Interviewer: What is the target?

Designer: It is a HEPN domain-containing protein, possibly just one domain of it, and the binder is a 64-residue minibinder. Every structure and binding effect discussed here comes from computation rather than experiment.

Interviewer: The target sequence is: MRLLKVSQISKKVKWCLNKAKRELEETGIHRGLVEGEPDISLAEKHITKAEHNLNAAFYFERGGYGDWSMSAFFYCLYHCLLAISKKFGYESRNQECTLALIELLKEEGKINIDSKFIDTLKITKSKETDHSVIRMREDFQYGVELDFEKKDEFNELVELCRELINTTKEIIHS

The starting binder is: MDKRLLDRLEVMAQAIRNAESPEERQRFINRTMRFINKNFGDDDQAFQRAISLVERRVEEARRQ

The two are predicted to dock like this:
């Protein structure tokens, strides 16, 4: 079971790298994954962006804007993953490619993060997408794991974001 | 803050105000958050001001 899933993750990352290569050759603009030089300074900028989005989630919650808070949580978590990607020399312009890269880095033992962060991002990502039909289908899966009152759900996401920010800082500076 | 970026935030707030469904509203909110993260994400005060500006513009139009 795990070996089959590992093979799929490796294939997905390879597909992402080839996608960017093909798109750069054809149009000069890519929506995939590019390998380059590690950039700790840019990784730190992504951590700053993650922290700003966490602060924004509190601002929105105080104003009663839960729909904005979910978007802020998504960007908080996602910037953490982009920071990690930059530590390892990757530029991603595709959210699915970012998630696949992080899973590959974890599988290879290069990082140690709880799978809950990736799982949460998959749910938060569906709420961020521009296509409501896709979002409605994906919300069904995650709703089972977040079946709390809105206030409990908010606090759970805050703690998740704080945990990932701290983990990301440890990874960047290791 | 760059006036061109502020003008674009006003357009985005108008799109949120004029959304005709909850799905369309969420889509415009997500686009606005993407723009704010891209253009103001490195500066805590600019980020917070951009967030507040868009939210206030959306609420002000609803009361009128």
């Amino acid at each position: 079971m795990r070996l089959l899933k590992v093979s799929q993750i490796s294939k997905k990352v390879k597909w992402c790298l080839n996608k960017a290569k093909r798109e750069l050759e054809e149009t000069g603009i890519h929506r995939g994954l590019v390998e380059g030089e590690p950039d700790i300074s840019l990784a730190e900028k992504h951590i700053t962006k993650a922290e700003h989005n966490l602060n924004a989630a509190f601002y929105f919650e105080r104003g009663g804007y839960g729909d904005w808070s979910m978007s802020a949580f998504f960007y908080c978590l996602y910037h953490c993953l982009l920071a990690i990607s930059k530590k390892f020399g990757y530029e991603s312009r595709n959210q699915e490619c970012t998630l696949a890269l992080i899973e590959l880095l974890k599988e290879e033992g290069k990082i140690n993060i709880d799978s809950k962060f990736i799982d949460t991002l998959k749910i938060t990502k569906s709420k961020e997408t521009d296509h409501s039909v896709i979002r409605m289908r994906e919300d069904f899966q995650y709703g089972v794991e977040l079946d709390f009152e809105k206030k409990d759900e908010f606090n759970e996401l805050v703690e998740l974001c704080r945990e990932l920010i701290n983990t990301t800082k440890e990874i960047i500076h290791s | 803050m760059d006036k061109r970026l502020l003008d674009r935030l006003e357009v985005m707030a108008q799109a949120i105000r004029n959304a005709e469904s909850p799905e369309e509203r969420q889509r415009f909110i997500n686009r606005t958050m993407r723009f704010i993260n891209k253009n103001f994400g490195d500066d805590d005060q600019a980020f917070q001001r951009a967030i507040s500006l868009v939210e206030r513009r959306v609420e002000e139009a609803r009361r009128q």

Where do they meet?

Designer: The binder's second and third helices lie against a mostly helical surface. The target offers the aromatic residues Y59, F60, Y65, W68 and Y75, along with the polar H52, N53, D67, S71 and H79.

Interviewer: The first mutant of the binder is R25V+Q26E+G41E. What do the original residues touch?

Designer: R25 forms a salt bridge with target D67, Q26 hydrogen-bonds to D67's backbone, and G41's backbone bonds to target H52. Predicted binding is essentially unchanged. In a different pose, V25 loses contact, E26 meets target W68, and E41 reaches target H46, K49 and H79, perhaps offsetting the losses. The starting design remains the current lead.

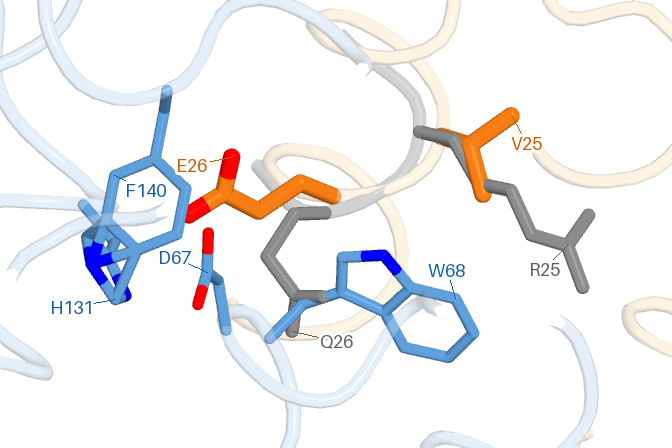
Q26E and R25V near target D67 and W68, with the old binder overlaid on the new pose, old side chains gray, new ones orange and target residues blue. These views use one predicted model apiece and draw its polar contacts as dashes; only those that persist from model to model count as bonds in the text.

Interviewer: What about Q26L+N30D+D44F?

Designer: Q26 contacts target D67, N30 hydrogen-bonds to target S71, and D44 rests against target H52. The predicted effect is strongly positive. L26 lies against target D67 and R137, D30 forms a salt bridge with R137, and F44 covers target H52 and N55. Charge pairing and added nonpolar contact could both help, though their shares cannot be separated. This becomes the current lead.

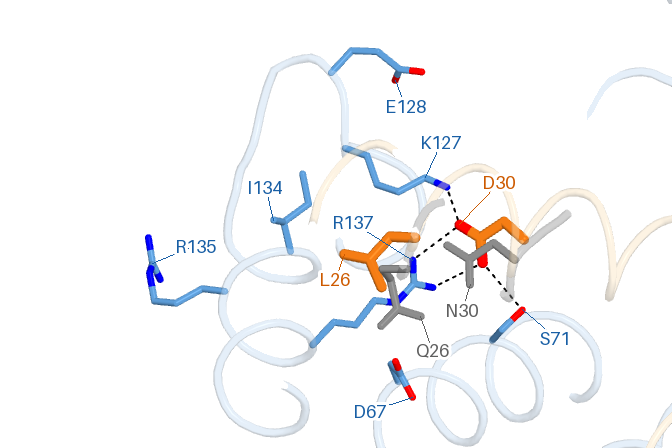
N30D and Q26L with target D67, S71 and R137.

Interviewer: And D42N+D43I+E59A, on that lead?

Designer: D42 pairs with target K49, D43 grazes target H52, and E59 touches target Y65 while hydrogen-bonding to target W68. Predicted binding is greatly reduced, and no reliable arrangement emerges. Losing the salt bridge or the hydrogen bond may matter, but no single mutation can be blamed.

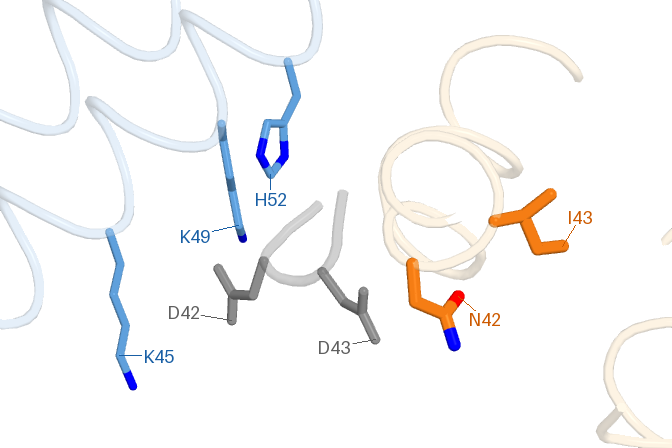
D42N and D43I overlaid on the lead's pose, near target K45, K49 and H52.

Interviewer: What happens with G41W?

Designer: G41, in a binder loop, bonds to target H52 through its backbone. The mutation is predicted to be highly deleterious and leaves the binder's placement uncertain. Glutamate was tolerated here in another pose, so glycine seems not to be essential, but a bulky, rigid ring may not fit.

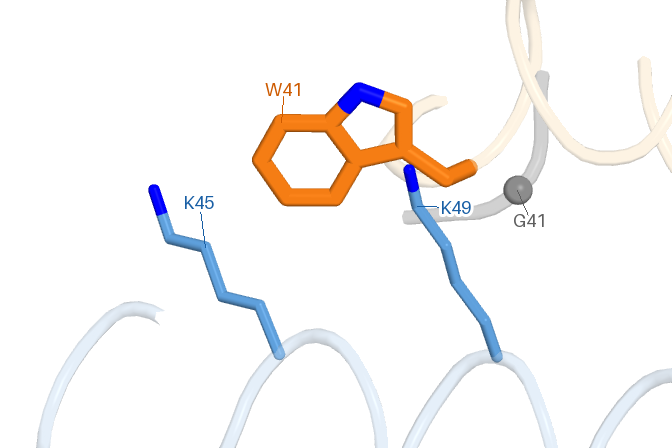
G41W overlaid on the lead's pose, beside target K45 and K49.

Interviewer: How does D30L+S52D+E59G fare?

Designer: D30 pairs with target R137, binder S52 brushes target Y59, and binder E59 contacts target Y65 and W68. This mutant is predicted to bind far more weakly, with no dependable pose. Leucine cannot keep the salt bridge and glycine tends to weaken helices, so several causes are plausible.

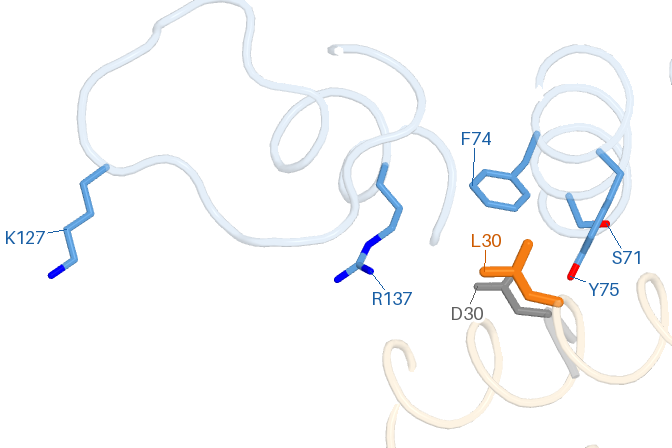
D30L with target S71, Y75, K127 and R137.

Interviewer: And D30R alone?

Designer: It reverses the charge of the residue paired with target R137. This is predicted to destabilize the complex severely. The new contacts cannot be trusted, but arginine would probably be repelled by R137 and the target's nearby lysines.

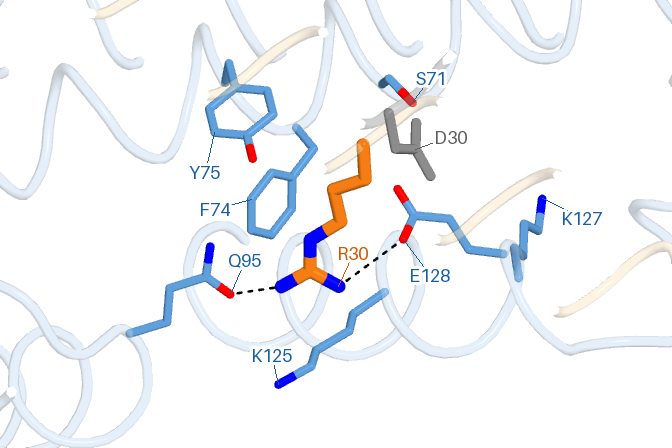
D30R with target Y75, K125, K127 and E128.

Interviewer: What does N37Q do?

Designer: N37 hydrogen-bonds to target N53 and H79 and leans against target Y75. The predicted effect is strongly negative, and the binder finds no convincing position. Glutamine offers the same amide on a longer arm, which suggests that these bonds require a precise reach.

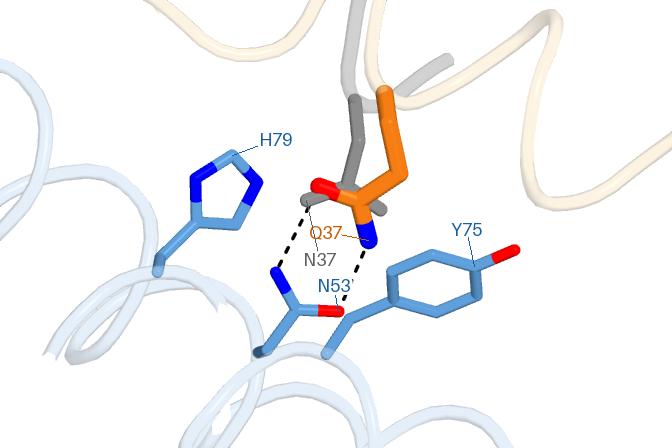
N37Q with target N53, Y75 and H79.

Interviewer: Take L26A+I51M+E59R.

Designer: L26 touches target D67 and R137, I51 sits against target Y59 and F60, and E59 contacts target Y65 and W68. Predicted binding is sharply reduced. The pose shifts: A26 meets target T129, M51 trades Y59 for target A56, and R59 bonds to Y65. Binder E55 loses its bond to Y59, and binder D30 approaches the like-charged target E128. The cost may be spread across these changes.

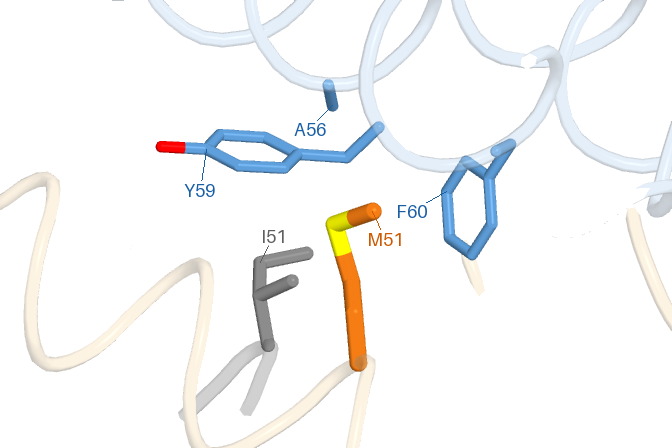
I51M with target A56, Y59 and F60.

Interviewer: What about E59Q by itself?

Designer: It removes the charge from the residue that touches target Y65 and hydrogen-bonds to target W68. The mutation is predicted to be deleterious. Q59 still touches Y65 but bonds to it instead of W68. A carboxylate may be the better acceptor for tryptophan's ring NH.

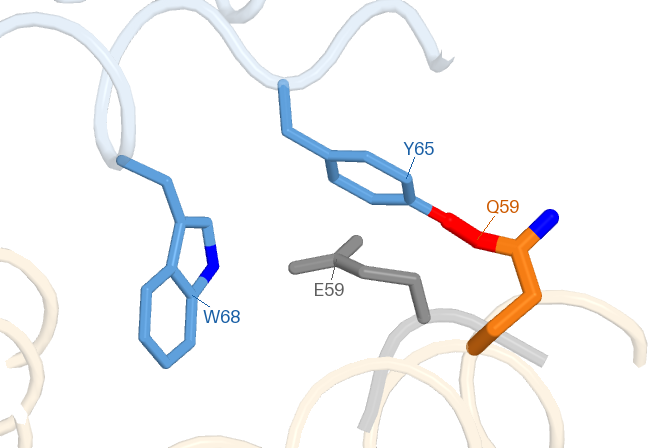
E59Q with target Y65 and W68.

Interviewer: And L26M?

Designer: L26 lies against target D67 and R137. The change is predicted to be about neutral, and the current lead stays. M26 keeps D67 and exchanges R137 for target S71, apparently supplying comparable nonpolar contact.

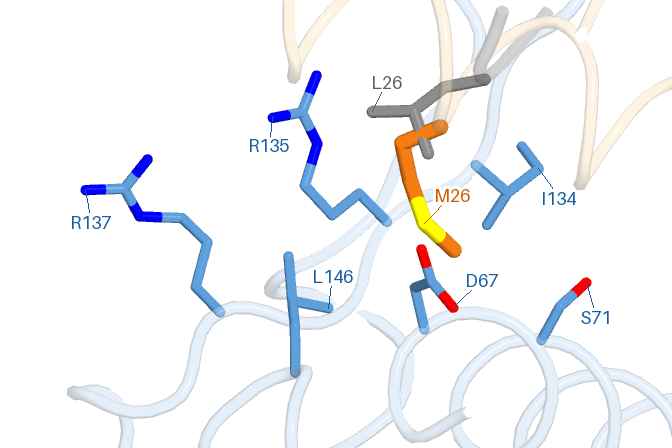
L26M with target D67, S71 and R137.

Interviewer: How about L26I+M33W+E55W?

Designer: L26 meets target D67 and R137, while M33 nestles among target F60, W68, S71, A72 and Y75. E55 hydrogen-bonds to target Y59 and Y65. Together the mutations are predicted to destabilize the complex greatly. I26 loses contact, W33 additionally reaches target A56, and W55 meets F60 and W68 without the tyrosine bonds. Binder T32 and I51 lose contacts too, so the large rings may be crowding their neighbors.

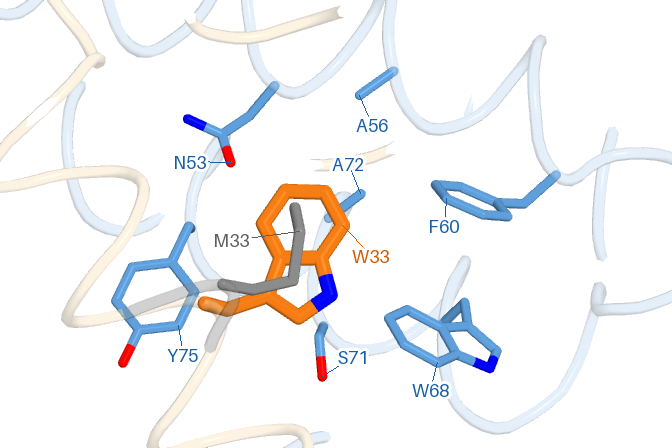
M33W with target A56, F60, W68, S71, A72 and Y75.

Interviewer: What of N37H+F47L+Q48F?

Designer: N37 bonds to target N53 and H79, F47 rests against target H52, N53 and A56, and Q48 skims target Y59. Much weaker binding is predicted, without a trustworthy pose. Histidine may miss the bonding geometry of asparagine, although the other mutations could contribute.

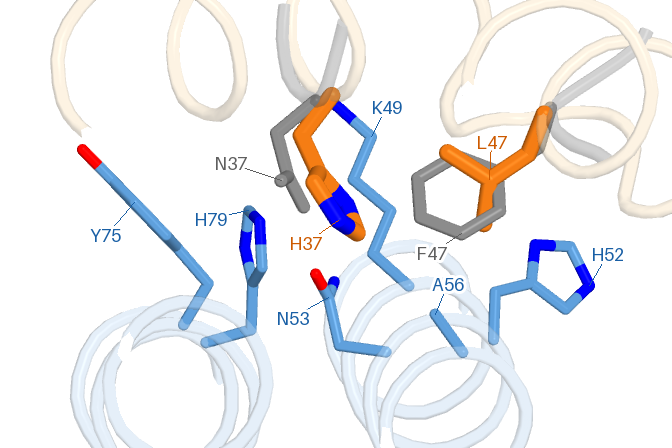
N37H and F47L overlaid on the lead's pose, with target H52, N53, Y75 and H79.

Interviewer: How does M33L behave?

Designer: M33 occupies the pocket lined by target F60, W68, S71, A72 and Y75. Leucine is predicted to be highly deleterious, leaving the placement unresolved. It is just as nonpolar, so shape is the likely problem: a branched side chain may not follow the path of flexible methionine.

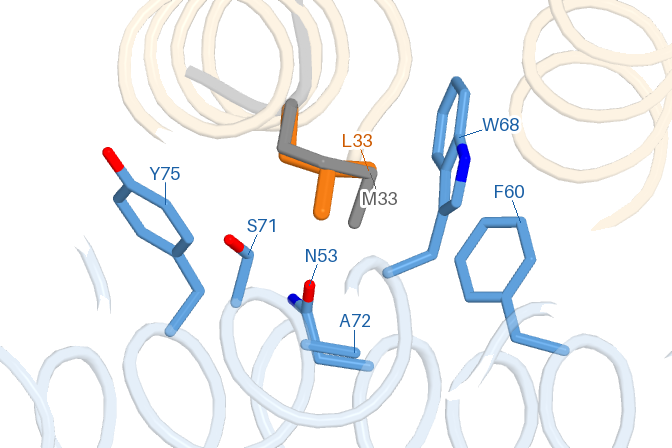
M33L with target F60, W68, S71, A72 and Y75.

Interviewer: And M33H?

Designer: It replaces the same pocket-filling methionine. The predicted effect is strongly negative. H33 hydrogen-bonds to target N53 and S71 but no longer reaches target F60. Binder N37 loses its contact with target Y75, and binder E55 its bond to target Y65. New polar bonds apparently cannot make up for methionine's fit.

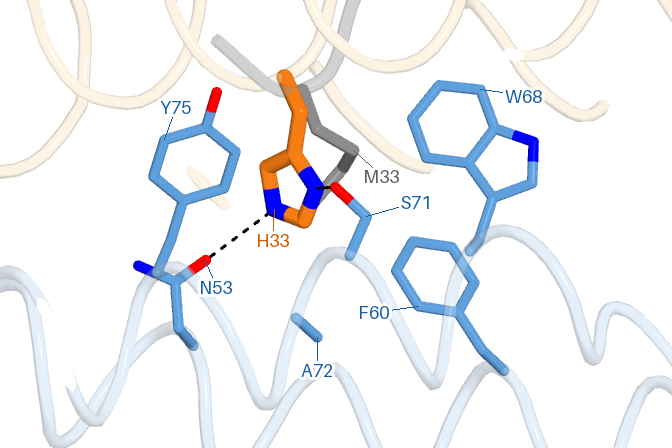
M33H with target N53, F60, W68, S71 and Y75.

Interviewer: What about R63Q?

Designer: R63, near the binder's end, only brushes target Y65. The mutant is predicted to bind more weakly. Q63 makes no lasting contact, binder E59 gains a bond to Y65, and binder D30 comes near target E128. That repulsion might contribute, but its link to this distant mutation is unclear.

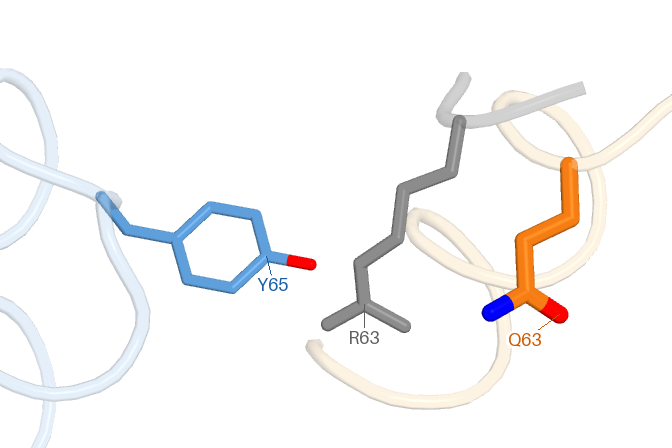
R63Q beside target Y65.

Interviewer: And D42E+F47L+E59V?

Designer: D42 pairs with target K49, F47 contacts target H52, N53 and A56, and E59 meets target Y65 and W68. Predicted binding is greatly reduced, with no credible arrangement. E42 keeps the charge but changes its reach, L47 removes a ring, and V59 has no side-chain hydrogen bond to offer. Any of these could matter.

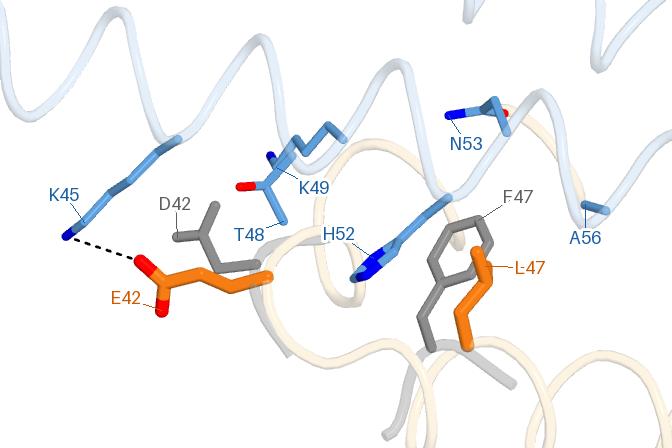
D42E and F47L with target K49, H52, N53 and A56.

Interviewer: What does F47L do alone?

Designer: F47's ring lies across target H52, N53 and A56. Leucine is predicted to destabilize the complex, though less than either combination containing it. L47 merely grazes H52 and A56, binder M33 loses target S71, and binder E55 loses its bond to target Y65. The smaller side chain probably underfills the space.

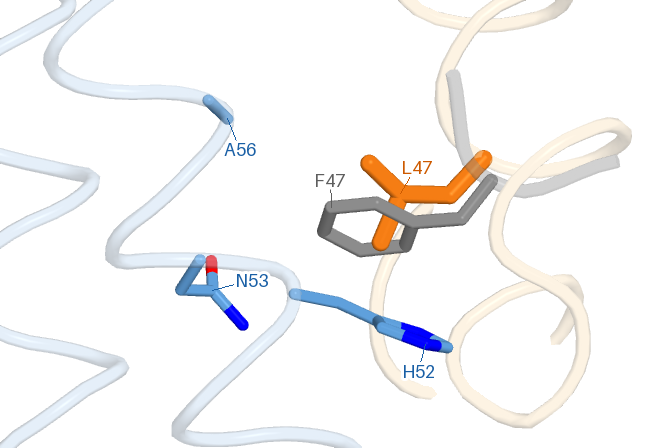
F47L with target H52, N53 and A56.

Interviewer: How about Q48R?

Designer: Q48 has only glancing contact with target Y59. The predicted effect is negative. R48 finds no consistent partner, and binder E59 swaps its close packing with target Y65 for a hydrogen bond. These small changes do not readily explain the result.

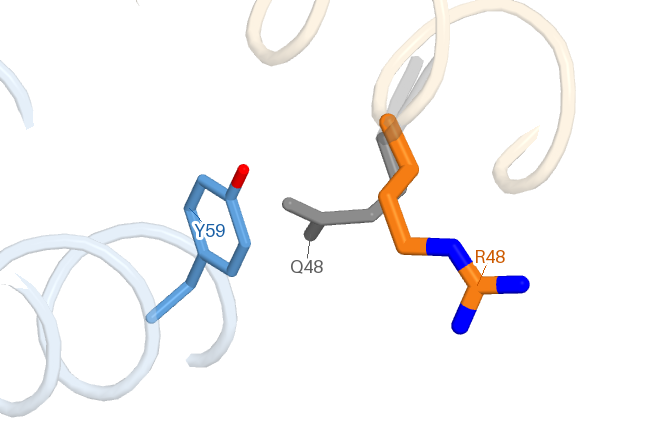
Q48R beside target Y59.

Interviewer: And I16V?

Designer: I16, on the binder's first helix, rests against target W68. The mutation is predicted to be strongly beneficial, and this mutant becomes the current lead. V16 still touches W68, and binder I51 gains target A56, while binder M33 loses target F60 and binder E55 its bond to target Y65. Trimming a methyl group may let the helices settle better, but the contacts alone do not explain so large a gain.

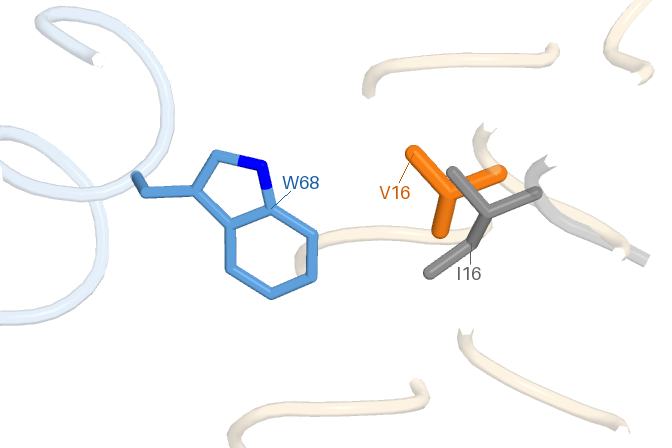
I16V beside target W68.

Interviewer: Which design is best overall?

Designer: The one carrying I16V+Q26L+N30D+D44F, which is predicted to bind far more tightly than the start, with a confidently modelled interface.

Its sequence is: MDKRLLDRLEVMAQAVRNAESPEERLRFIDRTMRFINKNFGDDFQAFQRAISLVERRVEEARRQ

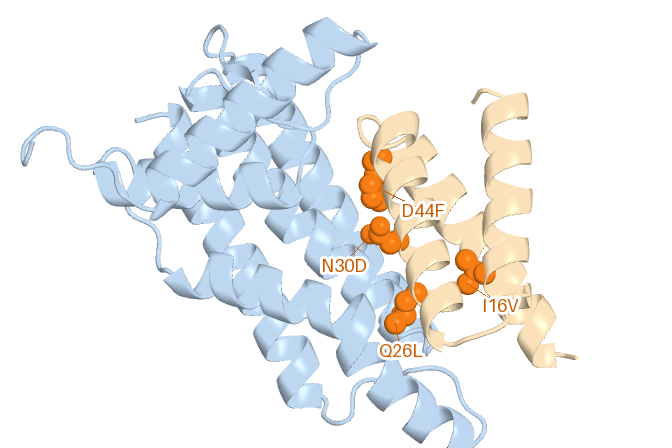
The whole final complex, with the target pale blue, the binder pale orange and side chains that differ from the start as orange spheres.

Interviewer: So what does this target want from a binder?

Designer: The predictions favor closely fitted nonpolar side chains against its aromatic surface. Binder V16, I29, T32, V54 and V58 surround target W68, with valine preferred to isoleucine at 16. Flexible M33 fits between target W68 and Y75, I51 covers target Y59 and F60, and the rings of F44 and F47 meet target H52.

Around these, they favor well-placed polar groups. Binder N37 bridges target N53 and H79, R25 pairs with target D67, and glutamate suits binder position 59, beside target Y65. Aspartate suits position 30, although in the final model it bonds to target Y75 rather than R137.

Binder position 26 accepts leucine or methionine. The changes to avoid, on these predictions, are branching or rings at 33, a longer amide at 37, positive charge at 30, tryptophan at 41 and leucine at 47. Even light contact is no guarantee of freedom, since both Q48R and R63Q reduce predicted binding.